Client: The target is the mercuric resistance operon regulatory protein from Pseudomonadota, and the site is a mostly helical surface with adjoining loops.

Target sequence: MPGRQMRNLTIGKAAQEAGVGVETIRFYERQGLIEQPAKGAGYRTYPPEVVARIRFIRQAQRIGFSLREAQELLALRANPEADCADVRAQAQHKIAEVDEKISELLRVRAALEAVVASCPGHGGLSGCTILEALDEAPREPSTCRCDEPRKRNTP

Starting minibinder, 70 residues: SSREALRRVFRLLRRFLAQGLSPEQAFAASMRVARRSGDEDLIDAVKDIYYFFKEFGFEDLLDAMGPADQ

In silico complex, binder last:
């Protein structure tokens, strides 16, 4: 049964298609990142290019771009004189930021692995090294595991 | 306007955060101010910004707010 064209969507359907909440669409409107469509017959509908813009902003934010950076990327796309080098530079800077986050997460992972490796995997919880590490800030290493001073050469 | 309500909520949030309130506390306080004002657009703006914060986190909220002197 033919209904409305699926080209323009209500705000609820636009939110679903773009993978955001309705409130996020309104927030983007308030920020001026997208234009709020005029009411037609008592409701607003969102054209496909607006839905695609919402999706673009969401994707940029998901990979670590700020709203301001996402807006700058959109402005570059709309500028026929924009140079791809400008976009590449922004992406390269973001990659460096992501690399720093990956390094930090790898350090967290390594710390957890060390704590788990010191756990015998059985016995009463009063002797559980994992729980002990979580409970105490000043913990004395009575059991050594690769006994290396941290001050020597660690990133 | 819609943008005016956004700026008013941002001013409230900056103020409450500067007082040491958590983000959740700052939003609750901002909503209280908005409801006392009776301004429906201000109330809606608090809701819109709150859900953005819940979806994208505090760092993205701070970035969207920008410098205090906007």
């Amino acid at each position: 049964m033919p209904g409305r064209q699926m080209r323009n969507l209500t705000i609820g359907k636009a939110a679903q298609e773009a993978g955001v909440g309705v409130e996020t669409i309104r927030f983007y409107e308030r920020q001026g990142l997208i234009e709020q469509p005029a009411k037609g017959a008592g409701y607003r509908t969102y054209p496909p290019e607006v839905v695609a813009r919402i999706r673009f902003i969401r994707q940029a934010q998901r990979i670590g771009f700020s709203l301001r950076e996402a807006q700058e990327l959109l402005a570059l796309r709309a500028n026929p004189e924009a140079d791809c080098a400008d976009v590449r530079a922004q992406a390269q800077h973001k990659i460096a930021e992501v690399d720093e986050k990956i390094s930090e997460l790898l350090r967290v992972r390594a710390a957890l692995e060390a704590v788990v490796a010191s756990c015998p995997g059985h016995g009463g919880l009063s002797g559980c090294t994992i729980l002990e590490a979580l409970d105490e800030a000043p913990r004395e290493p009575s059991t050594c595991r690769c006994d290396e001073p941290r001050k020597r050469n660690t990133p | 306007s819609s943008r005016e309500a956004l700026r008013r909520v941002f001013r409230l949030l900056r103020r409450f955060l500067a007082q040491g309130l958590s983000p959740e506390q700052a939003f609750a306080a901002s909503m209280r101010v908005a409801r006392r004002s009776g301004d429906e657009d201000l109330i809606d703006a608090v809701k819109d910004i709150y859900y953005f914060f819940k979806e994208f986190g505090f760092e993205d909220l701070l970035d969207a707010m920008g410098p205090a002197d906007q």

Consultant: Binder L6, F10, I49, F52 and A64 surround target F27, while binder S2, D41 and D48 make polar contacts with target R30. All structures and binding changes here are computed, not measured in the lab. Each step mutates the parent, meaning the best design so far.

Client: Should F52W bind worse than the starting design?

Consultant: No, it is predicted to bind better, and it becomes the parent. Tryptophan in helix 3 keeps phenylalanine's packing against target F27 and L67, and also reaches target Q61, packing and hydrogen bonding there. Binder D60 gains a hydrogen bond to Q61 too, while binder D63 loses one to target S66. Engaging Q61 plausibly outweighs that loss.

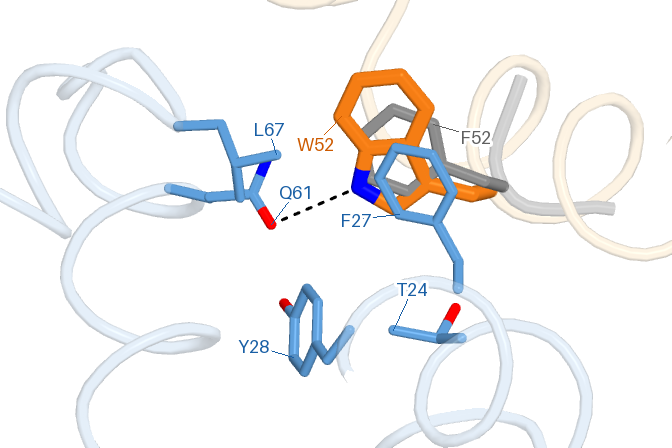
F52W near target F27, Q61 and L67, with the old side chain gray, the new one orange and target residues blue. Here and below, any dashes link polar atoms that lie close in one sampled model; the text follows the consensus of the predictions, so the two can differ.

Client: W52N: keep or toss?

Consultant: Toss; predicted binding worsens sharply. The variant cannot be placed reliably on the target. Small, polar asparagine probably cannot cover the surface that tryptophan spans across target F27, Q61 and L67.

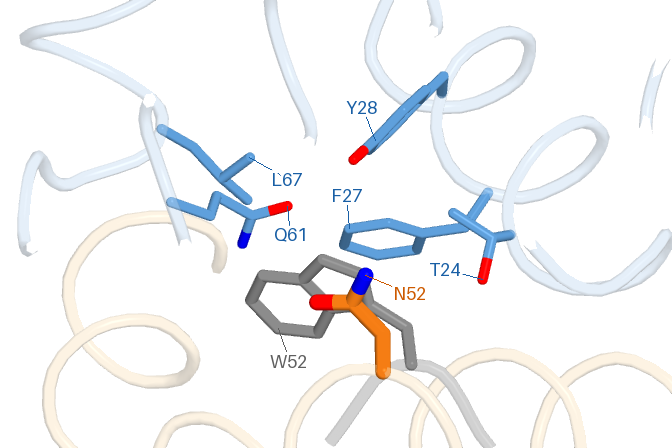
W52N beside target F27, Q61 and L67.

Client: Does E55Y/F56N/D63Y bind less or more avidly than the parent?

Consultant: Far less avidly, by prediction, with no dependable bound structure. In the parent, E55 hydrogen bonds to target T24 and pairs with target R62, F56 rests against target Q61, and D63 grazes target S66 and R68. Any of the three mutations could be responsible.

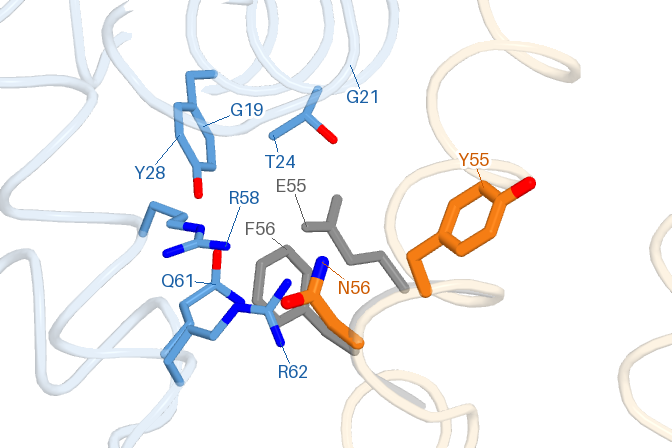
E55Y/F56N overlaid on the parent's pose, near target T24, Q61 and R62.

Client: Is R3E/K47M/Y51R a stronger binder or a weaker one?

Consultant: A much weaker one in the predictions, and its placement is uncertain. Binder Y51 lies against target E23, which binder K47 only brushes, and binder R3 skims target R30 and Q31. Such modest contacts do not explain so large a drop.

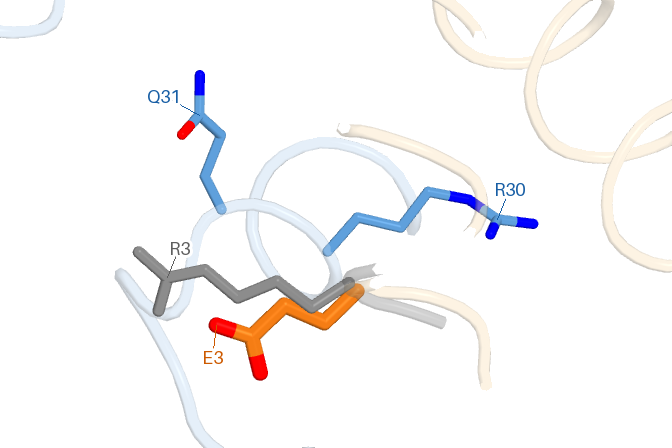
R3E overlaid on the parent's pose, near target R30 and Q31.

Client: Does S2F improve binding?

Consultant: No, a large predicted regression, with no clear binding mode. Binder S2, at the start of helix 1, hydrogen bonds to target R30 through both side chain and backbone. Phenylalanine lacks the hydroxyl and may crowd the arginine.

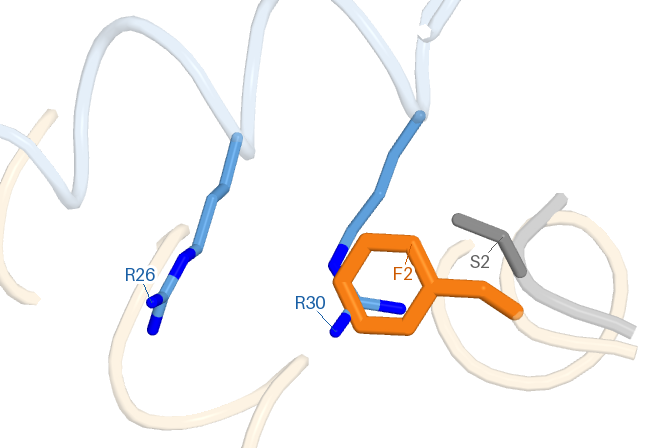
S2F overlaid on the parent's pose, near target R26 and R30.

Client: Is E59T predicted to improve on the parent?

Consultant: No, it falls far behind, and no trustworthy complex emerges. Binder E59 in helix 4 forms a salt bridge with target K101. Threonine is shorter and uncharged, so this single mutation suggests that the charge pair matters.

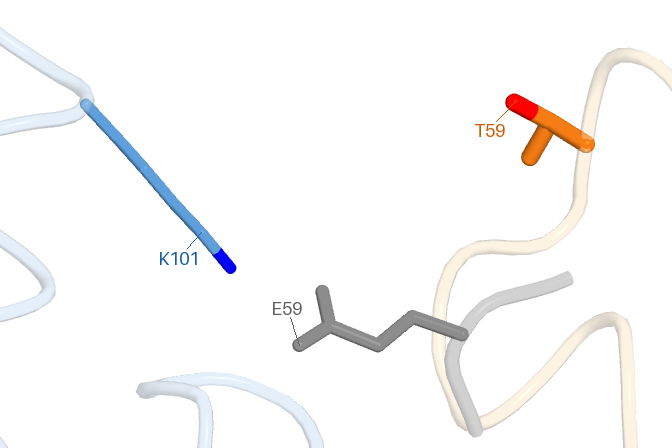
E59T overlaid on the parent's pose, near target K101.

Client: Should D41E/A64S bind worse than the parent?

Consultant: Yes, it is expected to bind far worse, and its docking is unresolved. Binder D41 pairs with target R30, while binder A64 lightly touches target Q31 and L67. Glutamate keeps the charge but lengthens the side chain, and serine adds polarity. Their effects cannot be separated here.

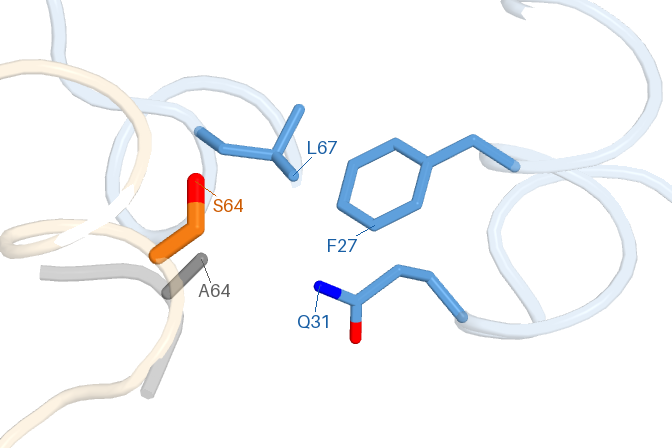
A64S beside target F27, Q31 and L67.

Client: W52F/D63E: keep or toss?

Consultant: Toss; computed binding worsens. Phenylalanine still meets target F27 and L67, but both it and binder D60 lose hold of target Q61. Binder E63 now rests on target S66, and binder A64 on target F27, apparently without making up the difference.

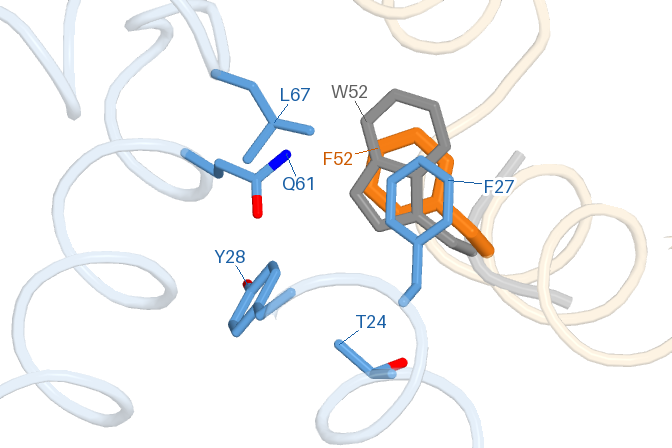
W52F beside target F27, Q61 and L67.

Client: Does F10E/D48Y bind less or more avidly?

Consultant: Much less avidly as modelled, with no reliable arrangement of the two chains. F10E puts a charge where helix 1 covers target F27. D48Y removes an acid that lies against target R26 and pairs with target R30. Either mismatch could be costly.

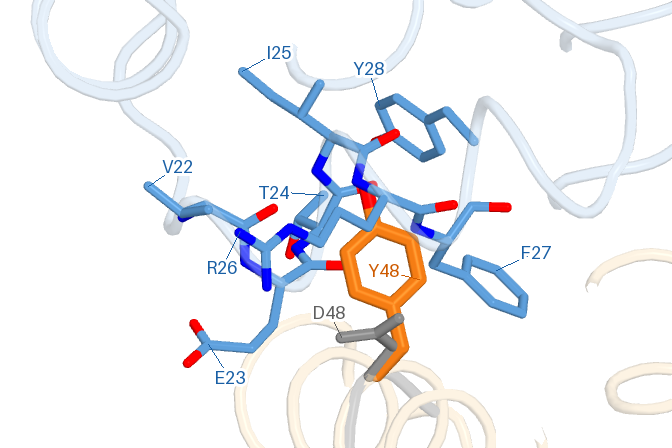
D48Y overlaid on the parent's pose, near target E23, R26 and F27.

Client: Which describes I49T/W52F/D60A, stronger or weaker than the parent?

Consultant: Much stronger by prediction, so all three mutations carry forward. Binder T49 keeps isoleucine's contact with target F27, and binder F52 packs against target F27, Q61 and L67. The hydrogen bonds from binder positions 52 and 60 to Q61 disappear. However, binder E55 gains packing on target V20 and a hydrogen bond to the target G21 backbone, and binder F56 meets target T24. Smaller side chains may let helix 3 settle better, though no single mutation can take the credit.

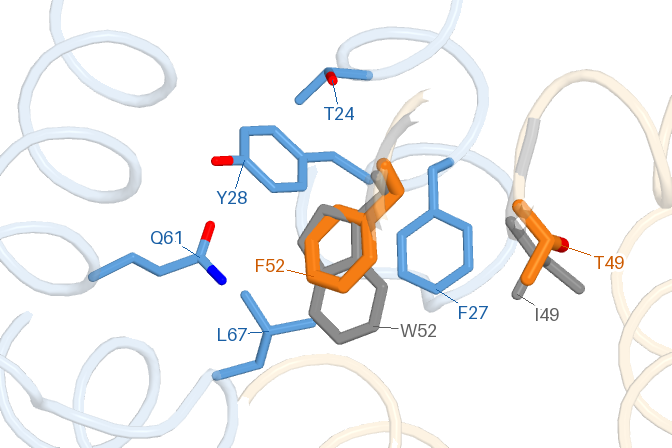
I49T/W52F near target T24, F27, Q61 and L67.

Client: Is A45I/F52D/E55K an improvement?

Consultant: No, a severe predicted regression, leaving no credible complex. Along helix 3, it adds bulk where A45 meets target R30, puts a charge into F52's largely hydrophobic site, and replaces E55 with a lysine that cannot accept a hydrogen bond from the target G21 backbone. All three could contribute.

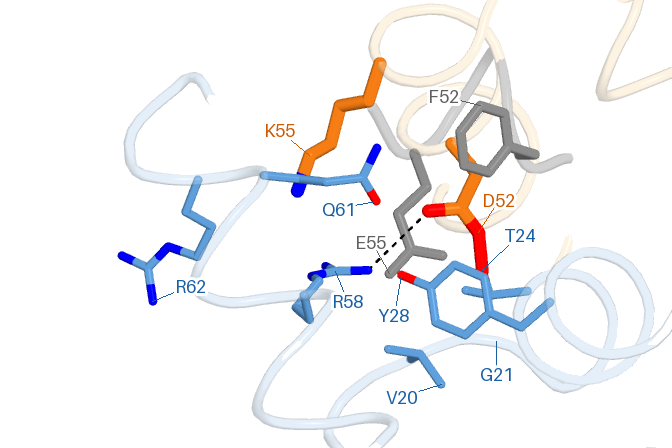
F52D/E55K near target G21, T24 and Q61.

Client: Is R3W/A45D/D63Y predicted to beat the parent?

Consultant: No, it is a major setback, with uncertain geometry. In the parent, R3 grazes target R30, A45 sits against that arginine, and D63 rests on target S66. Each replacement is larger, so crowding is possible, but the contacts identify no culprit.

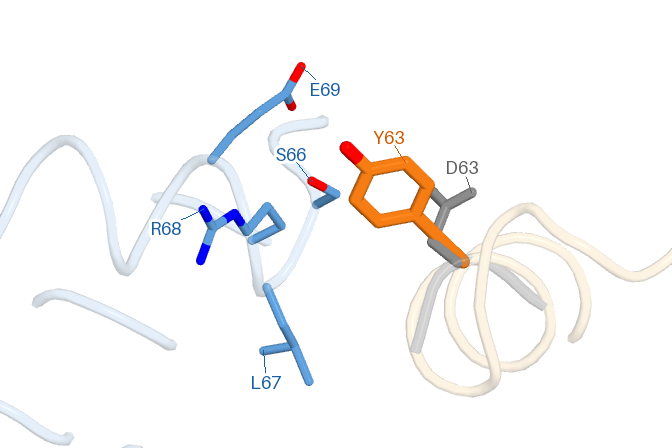
D63Y overlaid on the parent's pose, near target S66, L67 and R68.

Client: Should D41E/E55L/E59D bind worse?

Consultant: Yes, far worse in the predictions. Binder E41 preserves the salt bridge to target R30, but binder L55 loses glutamate's contacts with target V20 and G21 and only skims T24. The shorter binder D59 no longer holds target K101, and binder F56 leaves target T24. That points toward positions 55 and 59 without isolating either.

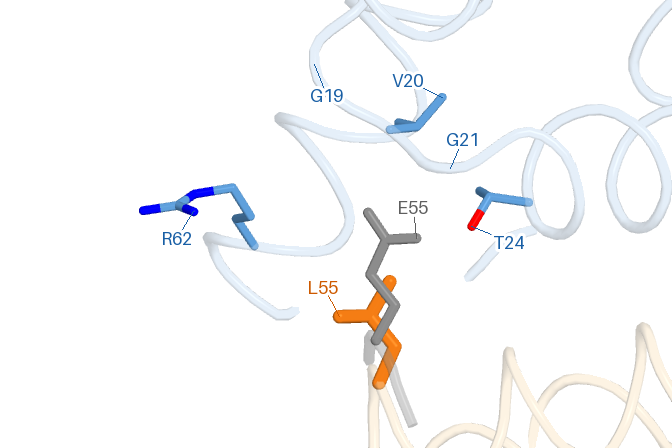
E55L beside target V20, G21 and T24.

Client: R3A/F52V/A64T: keep or toss?

Consultant: Toss; expected binding falls steeply, and the binder finds no convincing placement. Its R3 hardly engages target R30, while its A64 touches target F27 and hydrogen bonds to target Q31 through the backbone. Losing the F52 ring from target F27, Q61 and L67 is a plausible but unproven cause.

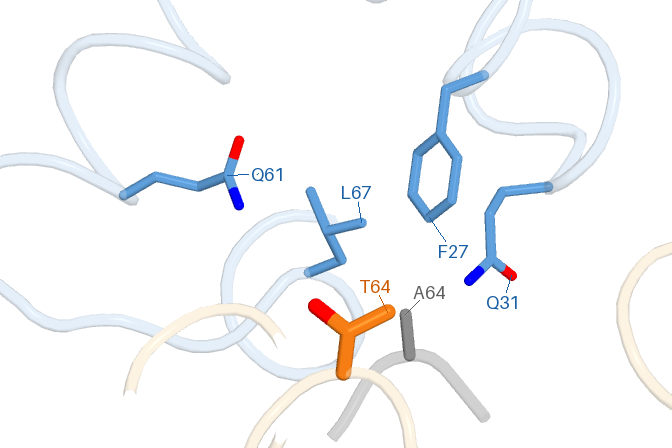
A64T beside target F27, Q31, Q61 and L67.

Client: Does E55Q/D63E/A64L bind less or more avidly?

Consultant: Far less avidly, as computed, and the new contacts cannot be read reliably. Glutamine removes the charge near target G21 and T24, glutamate lengthens the side chain on target S66, and leucine may be too bulky beside target F27. The blame could be shared.

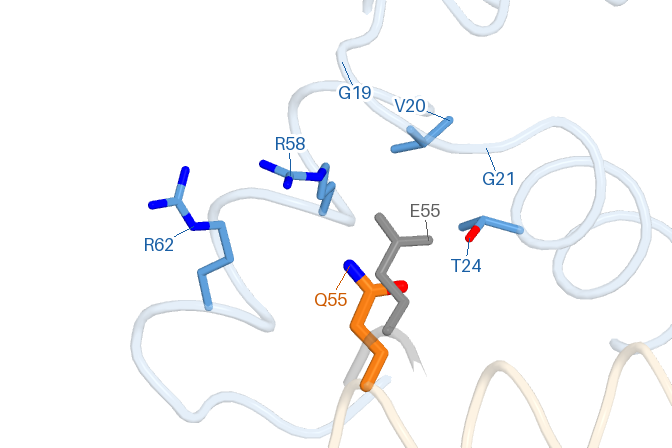
E55Q beside target V20, G21 and T24.

Client: Is Y51G/A60Q stronger or weaker?

Consultant: A stronger binder by prediction, and the new parent. Where binder A60 only brushes target Q61, glutamine packs against it, hydrogen bonds to it and also bonds to the target F65 backbone. Binder G51 gives up tyrosine's packing on target E23, and binder F56 loses target T24. The glutamine contacts are the likely benefit, although the mutations are not assessed separately.

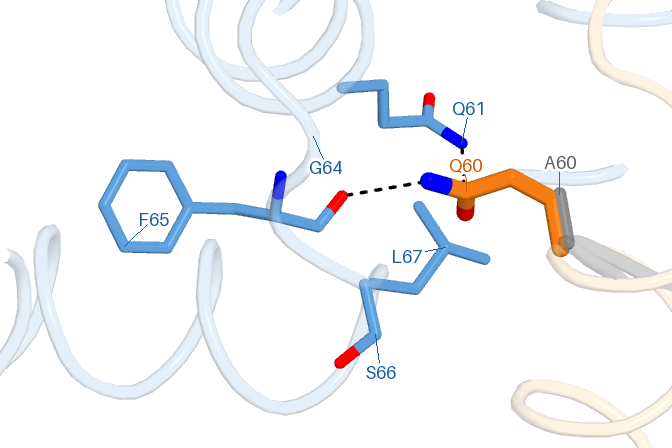
A60Q beside target Q61 and F65.

Client: Does A64T alone improve binding?

Consultant: No; predicted binding is neither better nor worse, so the parent keeps alanine. Threonine retains the packing against target F27 but loses the backbone hydrogen bond to target Q31, suggesting that bond is dispensable here.

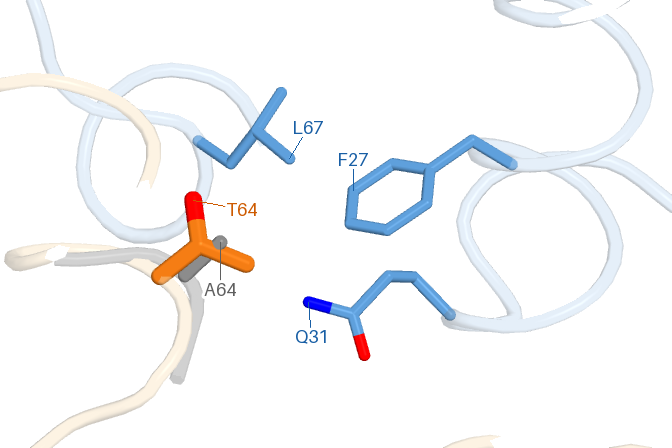
A64T beside target F27, Q31 and L67.

Client: Is K47M predicted to improve on the parent?

Consultant: No, it is roughly equal, and lysine stays. Both side chains only graze target E23 from helix 3, so the charge seems to contribute little.

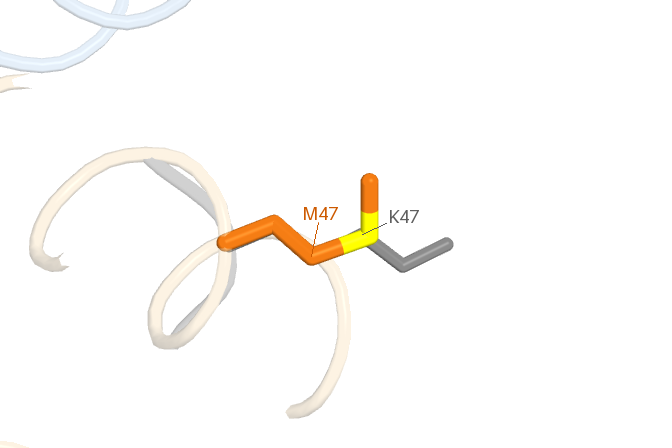
K47M, with no target residue close enough to be drawn.

Client: Should D41S/E55H/E59W bind worse than the parent?

Consultant: Yes, much worse as modelled, with no well-defined complex. It removes three binder acids at once: D41 from target R30, E55 from target G21 and T24, and E59 from target K101. Losing those polar anchors probably explains the drop, though their shares are unknown.

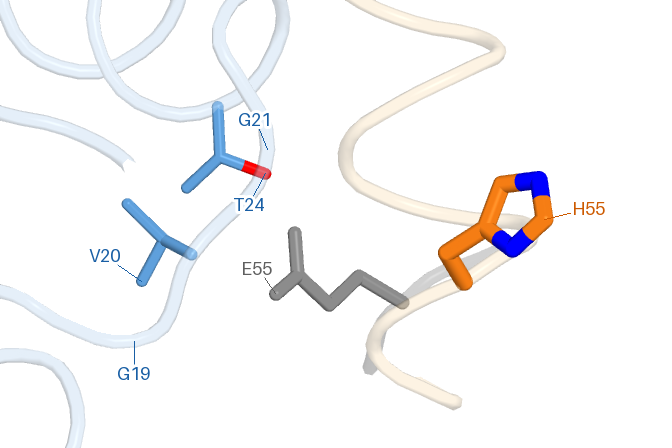
E55H overlaid on the parent's pose, near target V20, G21 and T24.

Client: Which design is best overall?

Consultant: The one carrying I49T/Y51G/D60Q relative to the start, with position 52 back at phenylalanine. It is predicted to bind far better than the starting design, with a confidently modelled interface.

Final sequence: SSREALRRVFRLLRRFLAQGLSPEQAFAASMRVARRSGDEDLIDAVKDTYGFFKEFGFEQLLDAMGPADQ

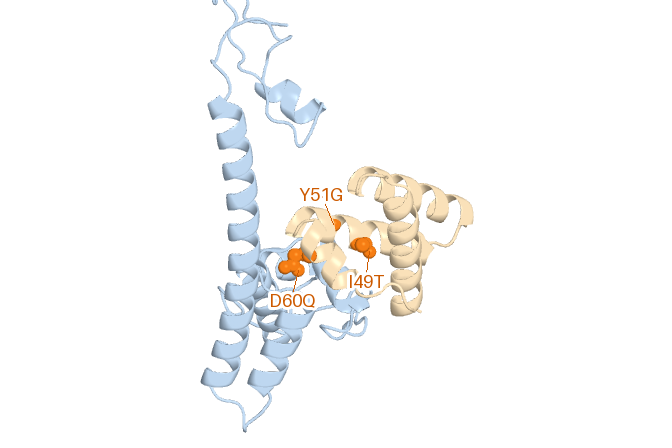
The final complex, with the target pale blue, the binder pale orange and side chains that differ from the start as orange spheres.

Client: What does this target want from a binder?

Consultant: The predictions favor a mostly hydrophobic patch around target F27, built from binder L6, F10, T49, F52 and A64. Position 52 does best with an aromatic ring, and the choice between phenylalanine and tryptophan appears to depend on its neighbors. Position 64 accepts alanine or threonine.

Around that patch, they favor polar side chains with suitable reach: binder S2, D41 and D48 at target R30, with a small A45 alongside; binder E55 at target G21 and T24; binder E59 at target K101; and binder Q60 at target Q61 and the F65 backbone. Binder F56 adds packing against target R58 and Q61, while binder positions 47 and 51 look less demanding.

Single mutations argue against a small polar residue at binder position 52, a bulky ring at 2, or losing the glutamate at 59. Combined mutations, less conclusively, argue against replacing binder E55, enlarging A45, or putting charge against target F27.